Designing a minibinder against RsmG

The starting design is a 94-residue helical minibinder, modelled against the 16S rRNA (guanine(527)-N(7))-methyltransferase RsmG from Alphaproteobacteria. All structures and outcomes here are computer predictions, and none has been checked by experiment.

Target sequence: MLAGKTPSIMDVGSGAGFPGLVLAIMTDCPVTLVESDQKKSIFLQTVIRECGLQATVLTQRVEALDRQDVDLITARALAPVDRLLALLDRQLAPSDQNGPMRCLFLKGQSVHEELTCLDDRPHISWQLHPSLTNPHAFVLDLTVQTE

Starting design: DDDDDDDDDDDDEDKKSLIILAAQAILEVAPLKPYFFGDYGSEDAKDFVEFFPESKDFEFDDAEDAKKFLKKLIKHWKDKKIKKKLKKLLKILQ

Here is the predicted structure of the unmutated complex.
């Protein structure tokens, strides 16, 4: 009987590494922060060092990043779902060589109108959860299957 | 008068944006914790929700409000390792 595994997380965040830094503070999960701005990357590295966090920073555009070996992608999604999926195309691409990828996207109420983009993508399963702390926010729980 | 009390216009504006984002991200993390471990009854998630009941304003437009939230959260939080890390984060953001 295996104990529950602490998932490794890649956070493609809203410019300042949040929620990824907060996940690294409040959980035992290792976090990879993807941030293309070098000044913001240096700030993230400072926080990681000063707070003693199990996290690393990749200073790179996510759309150009080779698929990472992580269990979970998180994002505070300020873009519509279809655009966010396009940014993550390399991370989510189905193939014989890649397992499924799970995403947790933090969305506002606009998500209800954005979900129609998933109707034509049968390899994506999803579930929408209301936020525990904000009645106007949602967690889009999405898995891209291998095919 | 006292030139040492000049407002820190450029650096303070960046830190004000970051402290708002940090406070917002903390409010958003509580709903994620059950999905990481499959434990939807996690005591950490329940304690966080009980600290901020349902009719709260969940968006911060003002860095001072975000800072007040972070100070309250740090004071409330029971896990010493997390509390220490949150204190260090707040110190960096001030």

The binder's first helix runs across the target's F43, F18, V22 and L23 to strand residues L104, H129 and V139, with salt bridges from binder D14 to target K39 and binder E28 to target R76. Its fourth helix lies against target I25, M26, V47 and C51. This design is the first running best, and every substitution is made in the binder.

1. Is E28P bad news for binding? Yes, predicted binding suffers badly. Binder E28 forms a salt bridge with target R76, and with proline there the model cannot place the binder reliably. Proline removes the charge and tends to bend a helix, and either could be responsible.

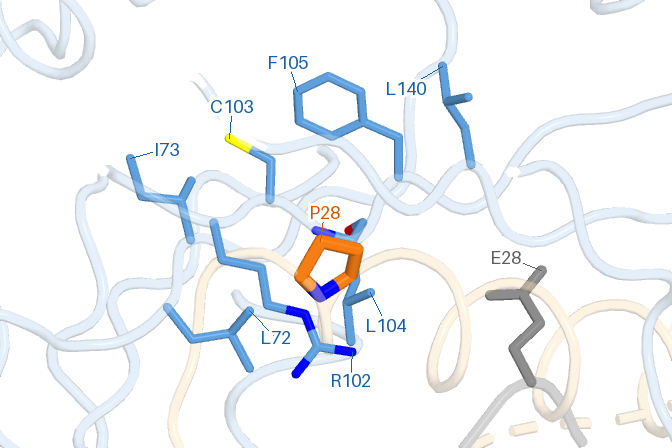
E28P laid onto the earlier pose near target L72, R102 and L104, with the old side chain gray, the new one orange and target residues blue. The close-ups each come from a single predicted structure, whose polar contacts are dashed; only those that persist from model to model count as bonds in the text.

2. Are A22K, Q24E and V49I deleterious together? Yes, the prediction is far worse, with no dependable binding arrangement. Binder A22 rests on target F18, Q24 grazes target R76, and V49 meets target L132. A charged lysine on a greasy surface is a plausible culprit, though it is not tested alone.

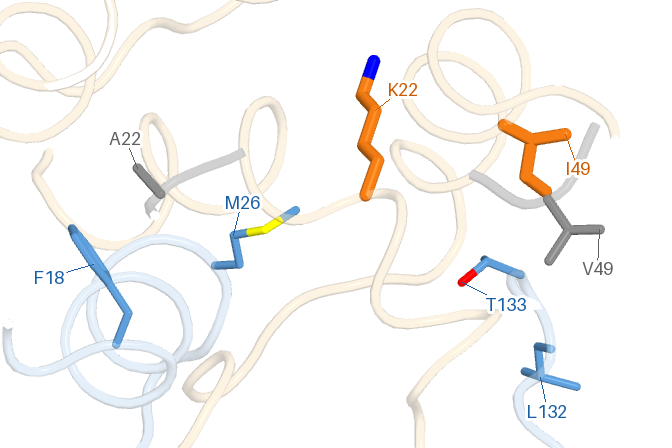
A22K and V49I laid onto the earlier pose near target F18, M26 and L132.

3. Does F37T at least match the running best? Yes, it is predicted to surpass it, and becomes the new running best. The phenylalanine lies against target P7 and C29, while the smaller threonine meets target T27. Binder L18 and L93 now reach target F18, and binder F36 reaches target T74, so shedding the ring may let the rest settle more closely.

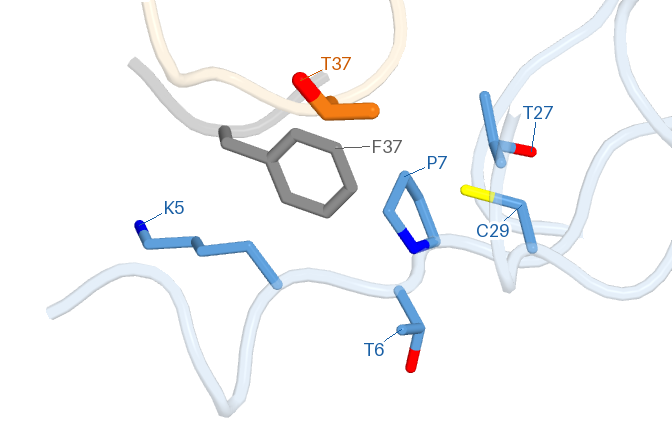
F37T with target P7, T27 and C29.

4. Would L18I, L21I and E54L make the binder better? Probably not; the prediction looks far worse, and the binder shifts. Binder I21 still meets target F18, but I18 keeps only target F43, and binder L93 also leaves that F18. Position 54 makes no lasting contact either way. Isoleucine branches close to the backbone and may fit these aromatic rings less well.

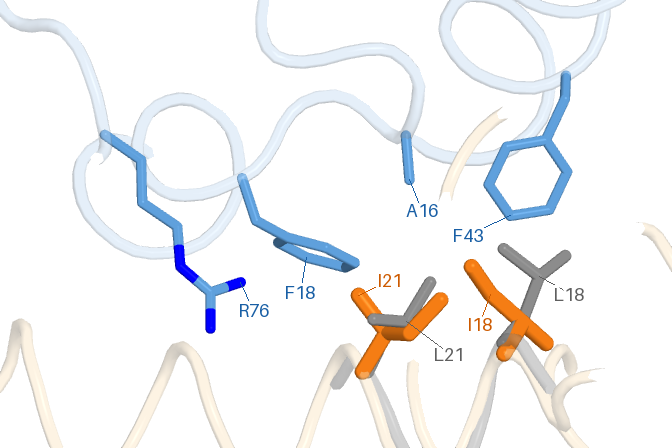
L18I and L21I with target F18 and F43.

5. Does K85S spell trouble for binding? Yes, predicted binding suffers. Binder K85, in the fourth helix, lies along target I25 and L53, whereas serine reaches only I25. Binder F36 also loses target T74. The lysine's long carbon chain probably supplies nonpolar surface that serine lacks.

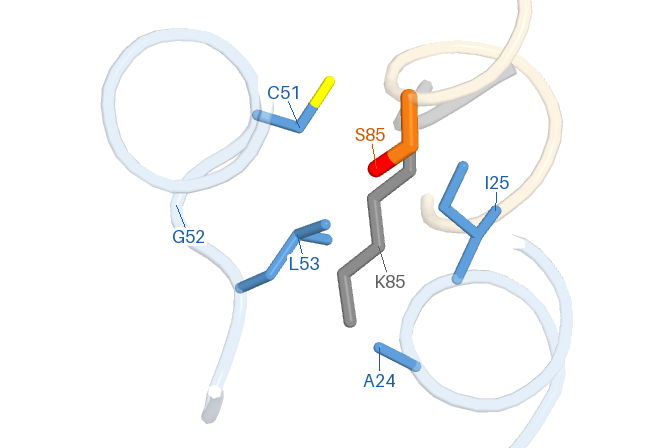
K85S with target I25 and L53.

6. Is the combination of E28H, F52L and K85Y harmful? Yes, severely so in the prediction. Histidine gives up the salt bridge to target R76 and only brushes target N134. Binder Y85 adds target C51 to I25 and L53, and position 52 stays off the interface, while binder L18 and L93 lose target F18. The missing acid is a likely cost, although the substitutions cannot be separated.

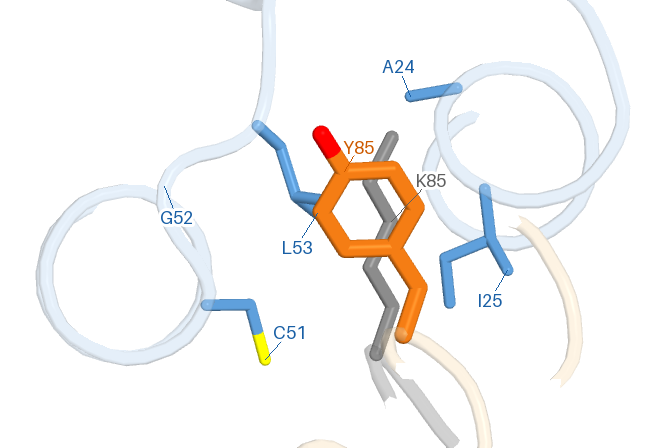
K85Y with target I25, C51 and L53.

7. Does a candidate with L18W, L32T and I82W keep up with the running best? No, it is predicted to fall far short, and its position on the target is uncertain. Binder L18 normally touches target F18 and F43, L32 touches target V139, and I82 touches target M26. The tryptophans may crowd their sites, while threonine offers less hydrophobic surface.

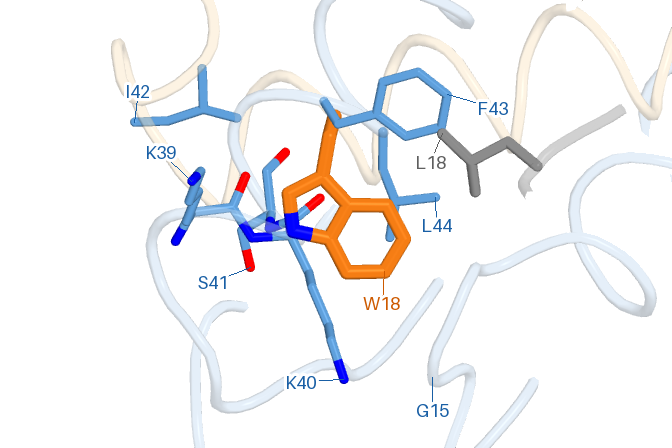
L18W laid onto the earlier pose near target K39, I42 and F43.

8. Would E54M, K85A and I92E improve the binder? Probably not; it looks far worse, and the model finds no convincing fit. Binder E54 has no regular partner, but alanine removes the chain that lies along target I25 and L53. Replacing binder I92 puts an acid beside target V47 and E50, where it could be repelled.

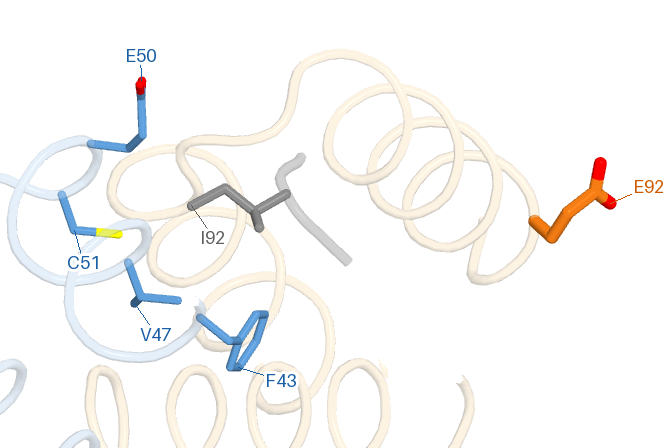
I92E laid onto the earlier pose near target F43, V47 and E50.

9. Are L27I, F52T and K85L bad news? Yes, predicted binding declines. Binder I27 makes a backbone hydrogen bond to target T133, binder T52 also touches that residue, and binder L85 covers target I25, C51 and L53. However, binder L18 loses target F18 and binder F36 loses target T74. These losses may outweigh the gains, but the contacts give no clear explanation.

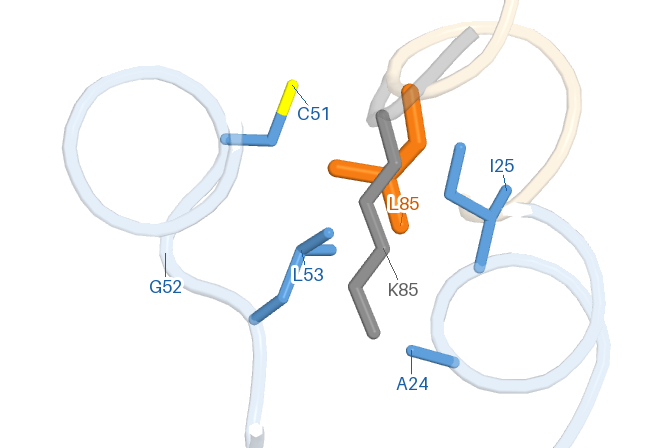
K85L with target I25, C51 and L53.

10. Are A22R, L32T and F58Y detrimental? Yes, the predicted loss is large, and no trustworthy complex emerges. The original residues meet target F18, V139 and the T133–N134 loop, respectively. A positive charge at binder position 22 and threonine at 32 each appear in an earlier losing candidate, suggesting that these sites prefer nonpolar side chains.

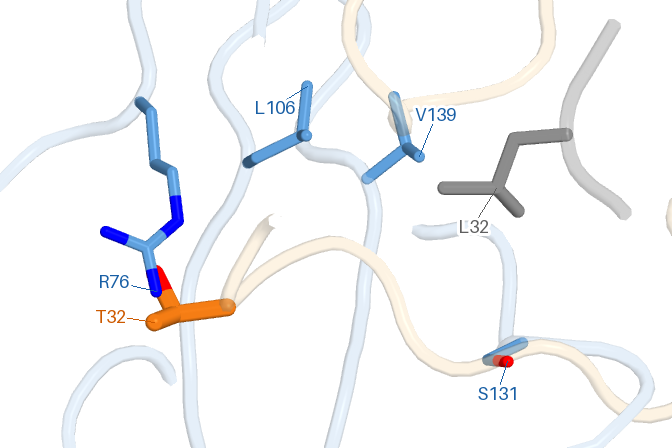
L32T laid onto the earlier pose near target L106, S131 and V139.

11. Do F48H, E54H and L89I clear the bar set by the running best? No, they are predicted to miss it widely, leaving the binder's placement unresolved. Binder F48 touches target T133, L89 sits between target F18 and I25, and E54 has no consistent partner. A more polar ring or a differently branched side chain could disturb the fit.

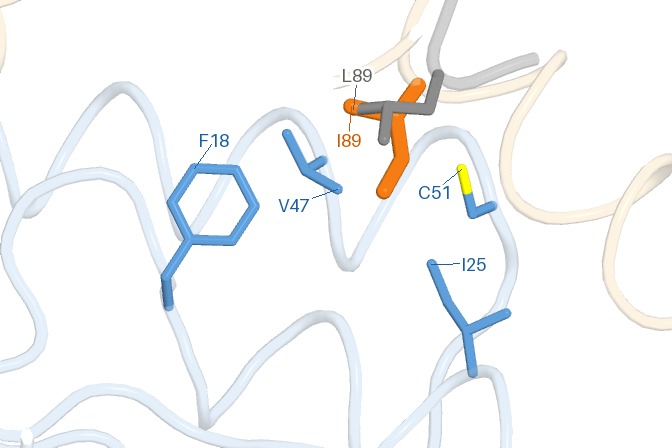
L89I with target F18, I25 and V47.

12. Would F36Y make a better binder? Probably not; it looks far worse, and the model no longer settles on a binding position. Binder F36 nestles among target L23, T74 and L104. Tyrosine adds only a hydroxyl, so this largely hydrophobic pocket probably lacks room or a hydrogen-bond partner for it.

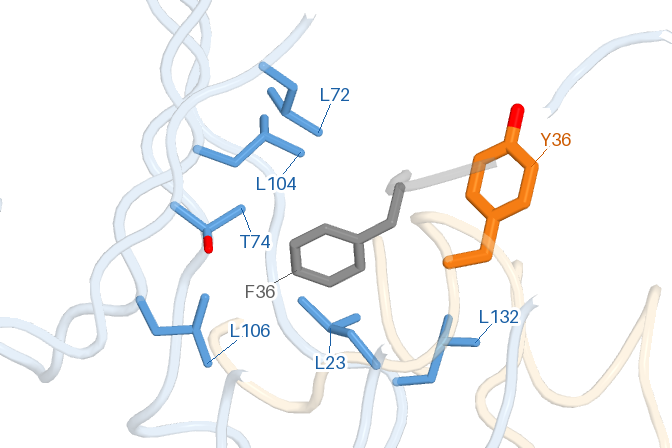
F36Y laid onto the earlier pose near target L23, T74 and L104.

13. Is combining A22F, P31L and A45Q bad for binding? No, predicted binding rises, and this becomes the running best. Binder F22 keeps target F18 and adds target V22. Binder L31 trades proline's contact with target T133 for L106, S131 and V139, while position 45 still just skims target L132. Better hydrophobic coverage and a more regular helix are plausible reasons, though no substitution can claim the credit alone.

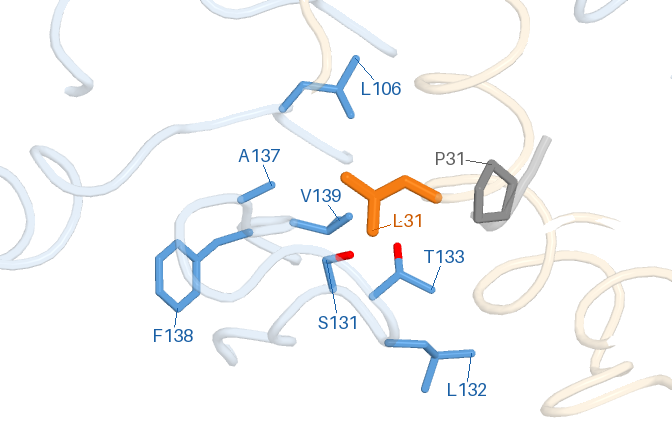
P31L with target L106, S131, T133 and V139.

14. Are L21V, I26L and E28W deleterious? Yes, the prediction is worse. Binder V21 keeps target F18 and adds R76, and binder L26 rests against target V22. Binder W28 lies on target L106 and V139 but cannot form the salt bridge to R76. As with histidine, a ring seems a poor exchange for the acid.

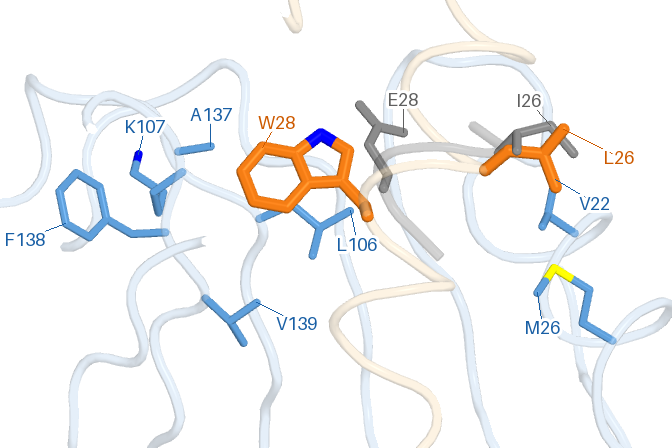
E28W and I26L with target V22, M26, L106 and V139.

15. Does the S17R, P53E and I82V candidate hold level with the running best? No, it is predicted to fall well below. Binder positions 17 and 53 stay clear of the target, and V82 still touches target M26. Farther away, binder A25 loses target P19 and V22, and binder E28 loses target L106. The contacts at the substituted sites do not explain the drop.

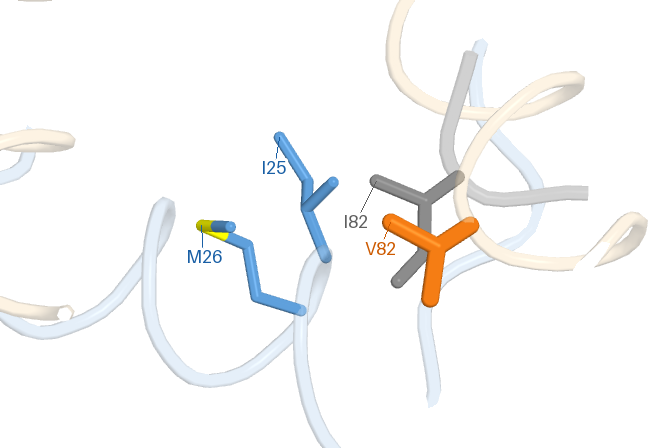
I82V with target I25 and M26.

16. Would V29L, Y35W and I82M help? Probably not; the prediction is much worse. Binder L29 keeps target V22, L23 and M26, and binder M82 adds target I25. Binder W35 retains target H129 but loses L104 and the backbone hydrogen bond to R102. Binder A25 also leaves target P19, so the extra bulk may be displacing the first helix.

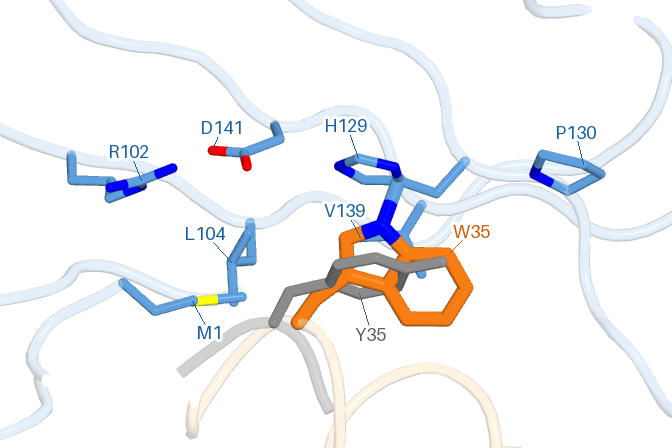
Y35W with target R102, L104 and H129.

17. Do S17R, L31D and T37F hurt binding? No, the prediction is about the same, and the running best stays. Binder D31 swaps contact with target L106 and V139 for hydrogen bonds to target S131 and the L132 backbone. Binder F37 meets target L2, K5, T6 and P7, while R17 has no lasting partner. Gains and losses may cancel, and phenylalanine at 37 appears tolerable in this setting.

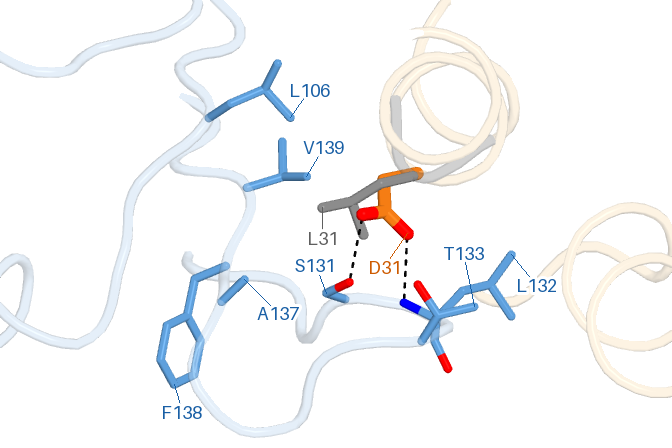
L31D with target L106, S131, L132 and V139.

18. Are L21A, E28D and Y35I deleterious? No, they are predicted to be advantageous, and are carried forward. Binder A21 still touches target F18. Binder D28 preserves the salt bridge to target R76 and adds P19. Binder I35 loses the hydrogen bond to target R102 but adds V139 to L104 and H129. Smaller side chains may let the helix sit closer, though their separate effects are unknown.

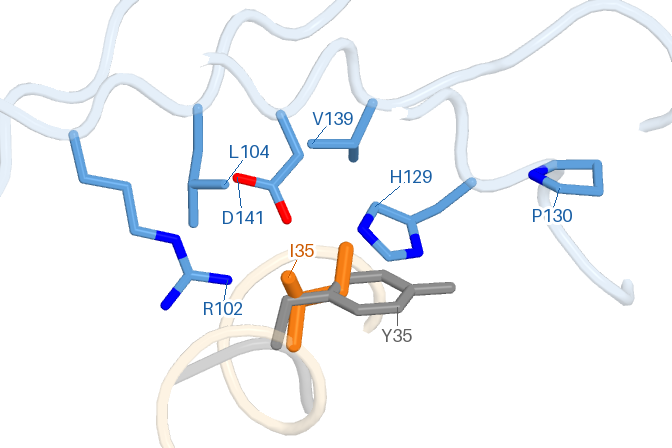
Y35I with target R102, L104, H129 and V139.

This last candidate is the best overall, predicted to be far better than the start and to have a confidently modelled interface. It carries L21A, A22F, E28D, P31L, Y35I, F37T and A45Q.

Final design: DDDDDDDDDDDDEDKKSLIIAFAQAILDVALLKPIFTGDYGSEDQKDFVEFFPESKDFEFDDAEDAKKFLKKLIKHWKDKKIKKKLKKLLKILQ

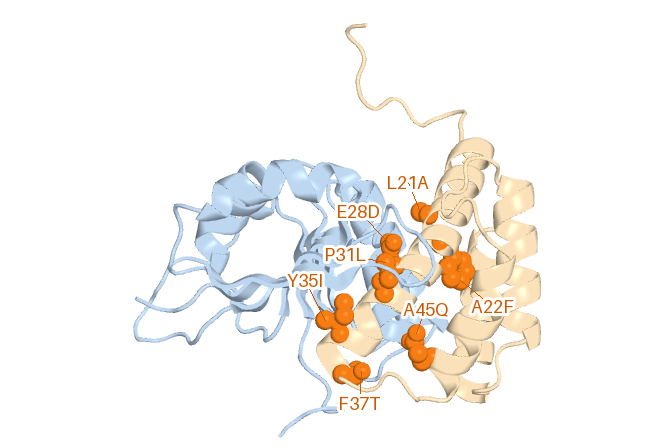
The whole final complex, with the target pale blue, the binder pale orange and side chains that differ from the start as orange spheres.

The predictions favor a mostly hydrophobic first helix. Binder L18, A21, F22 and A25 cover the target's F43, F18 and V22. Binder V29, L32, I35 and F36 continue across target L23, L104 and V139, and phenylalanine is strongly preferred to tyrosine at 36. An acid at binder position 28 pairs with target R76 in every improved design. Binder position 31 appears to accept either a hydrophobic side chain or one that hydrogen-bonds to the nearby target loop, and threonine suffices at 37.

In the fourth helix, the predictions favor keeping binder I82, L89 and I92 against target M26, I25 and V47, with the long lysine at 85. The clearest things to avoid are binder P28, Y36 and S85, each tested alone. Positive charge at 22, threonine at 32, an acid at 92 and tryptophan at 18, 28, 35 or 82 also look unfavorable, although that evidence comes only from combined substitutions.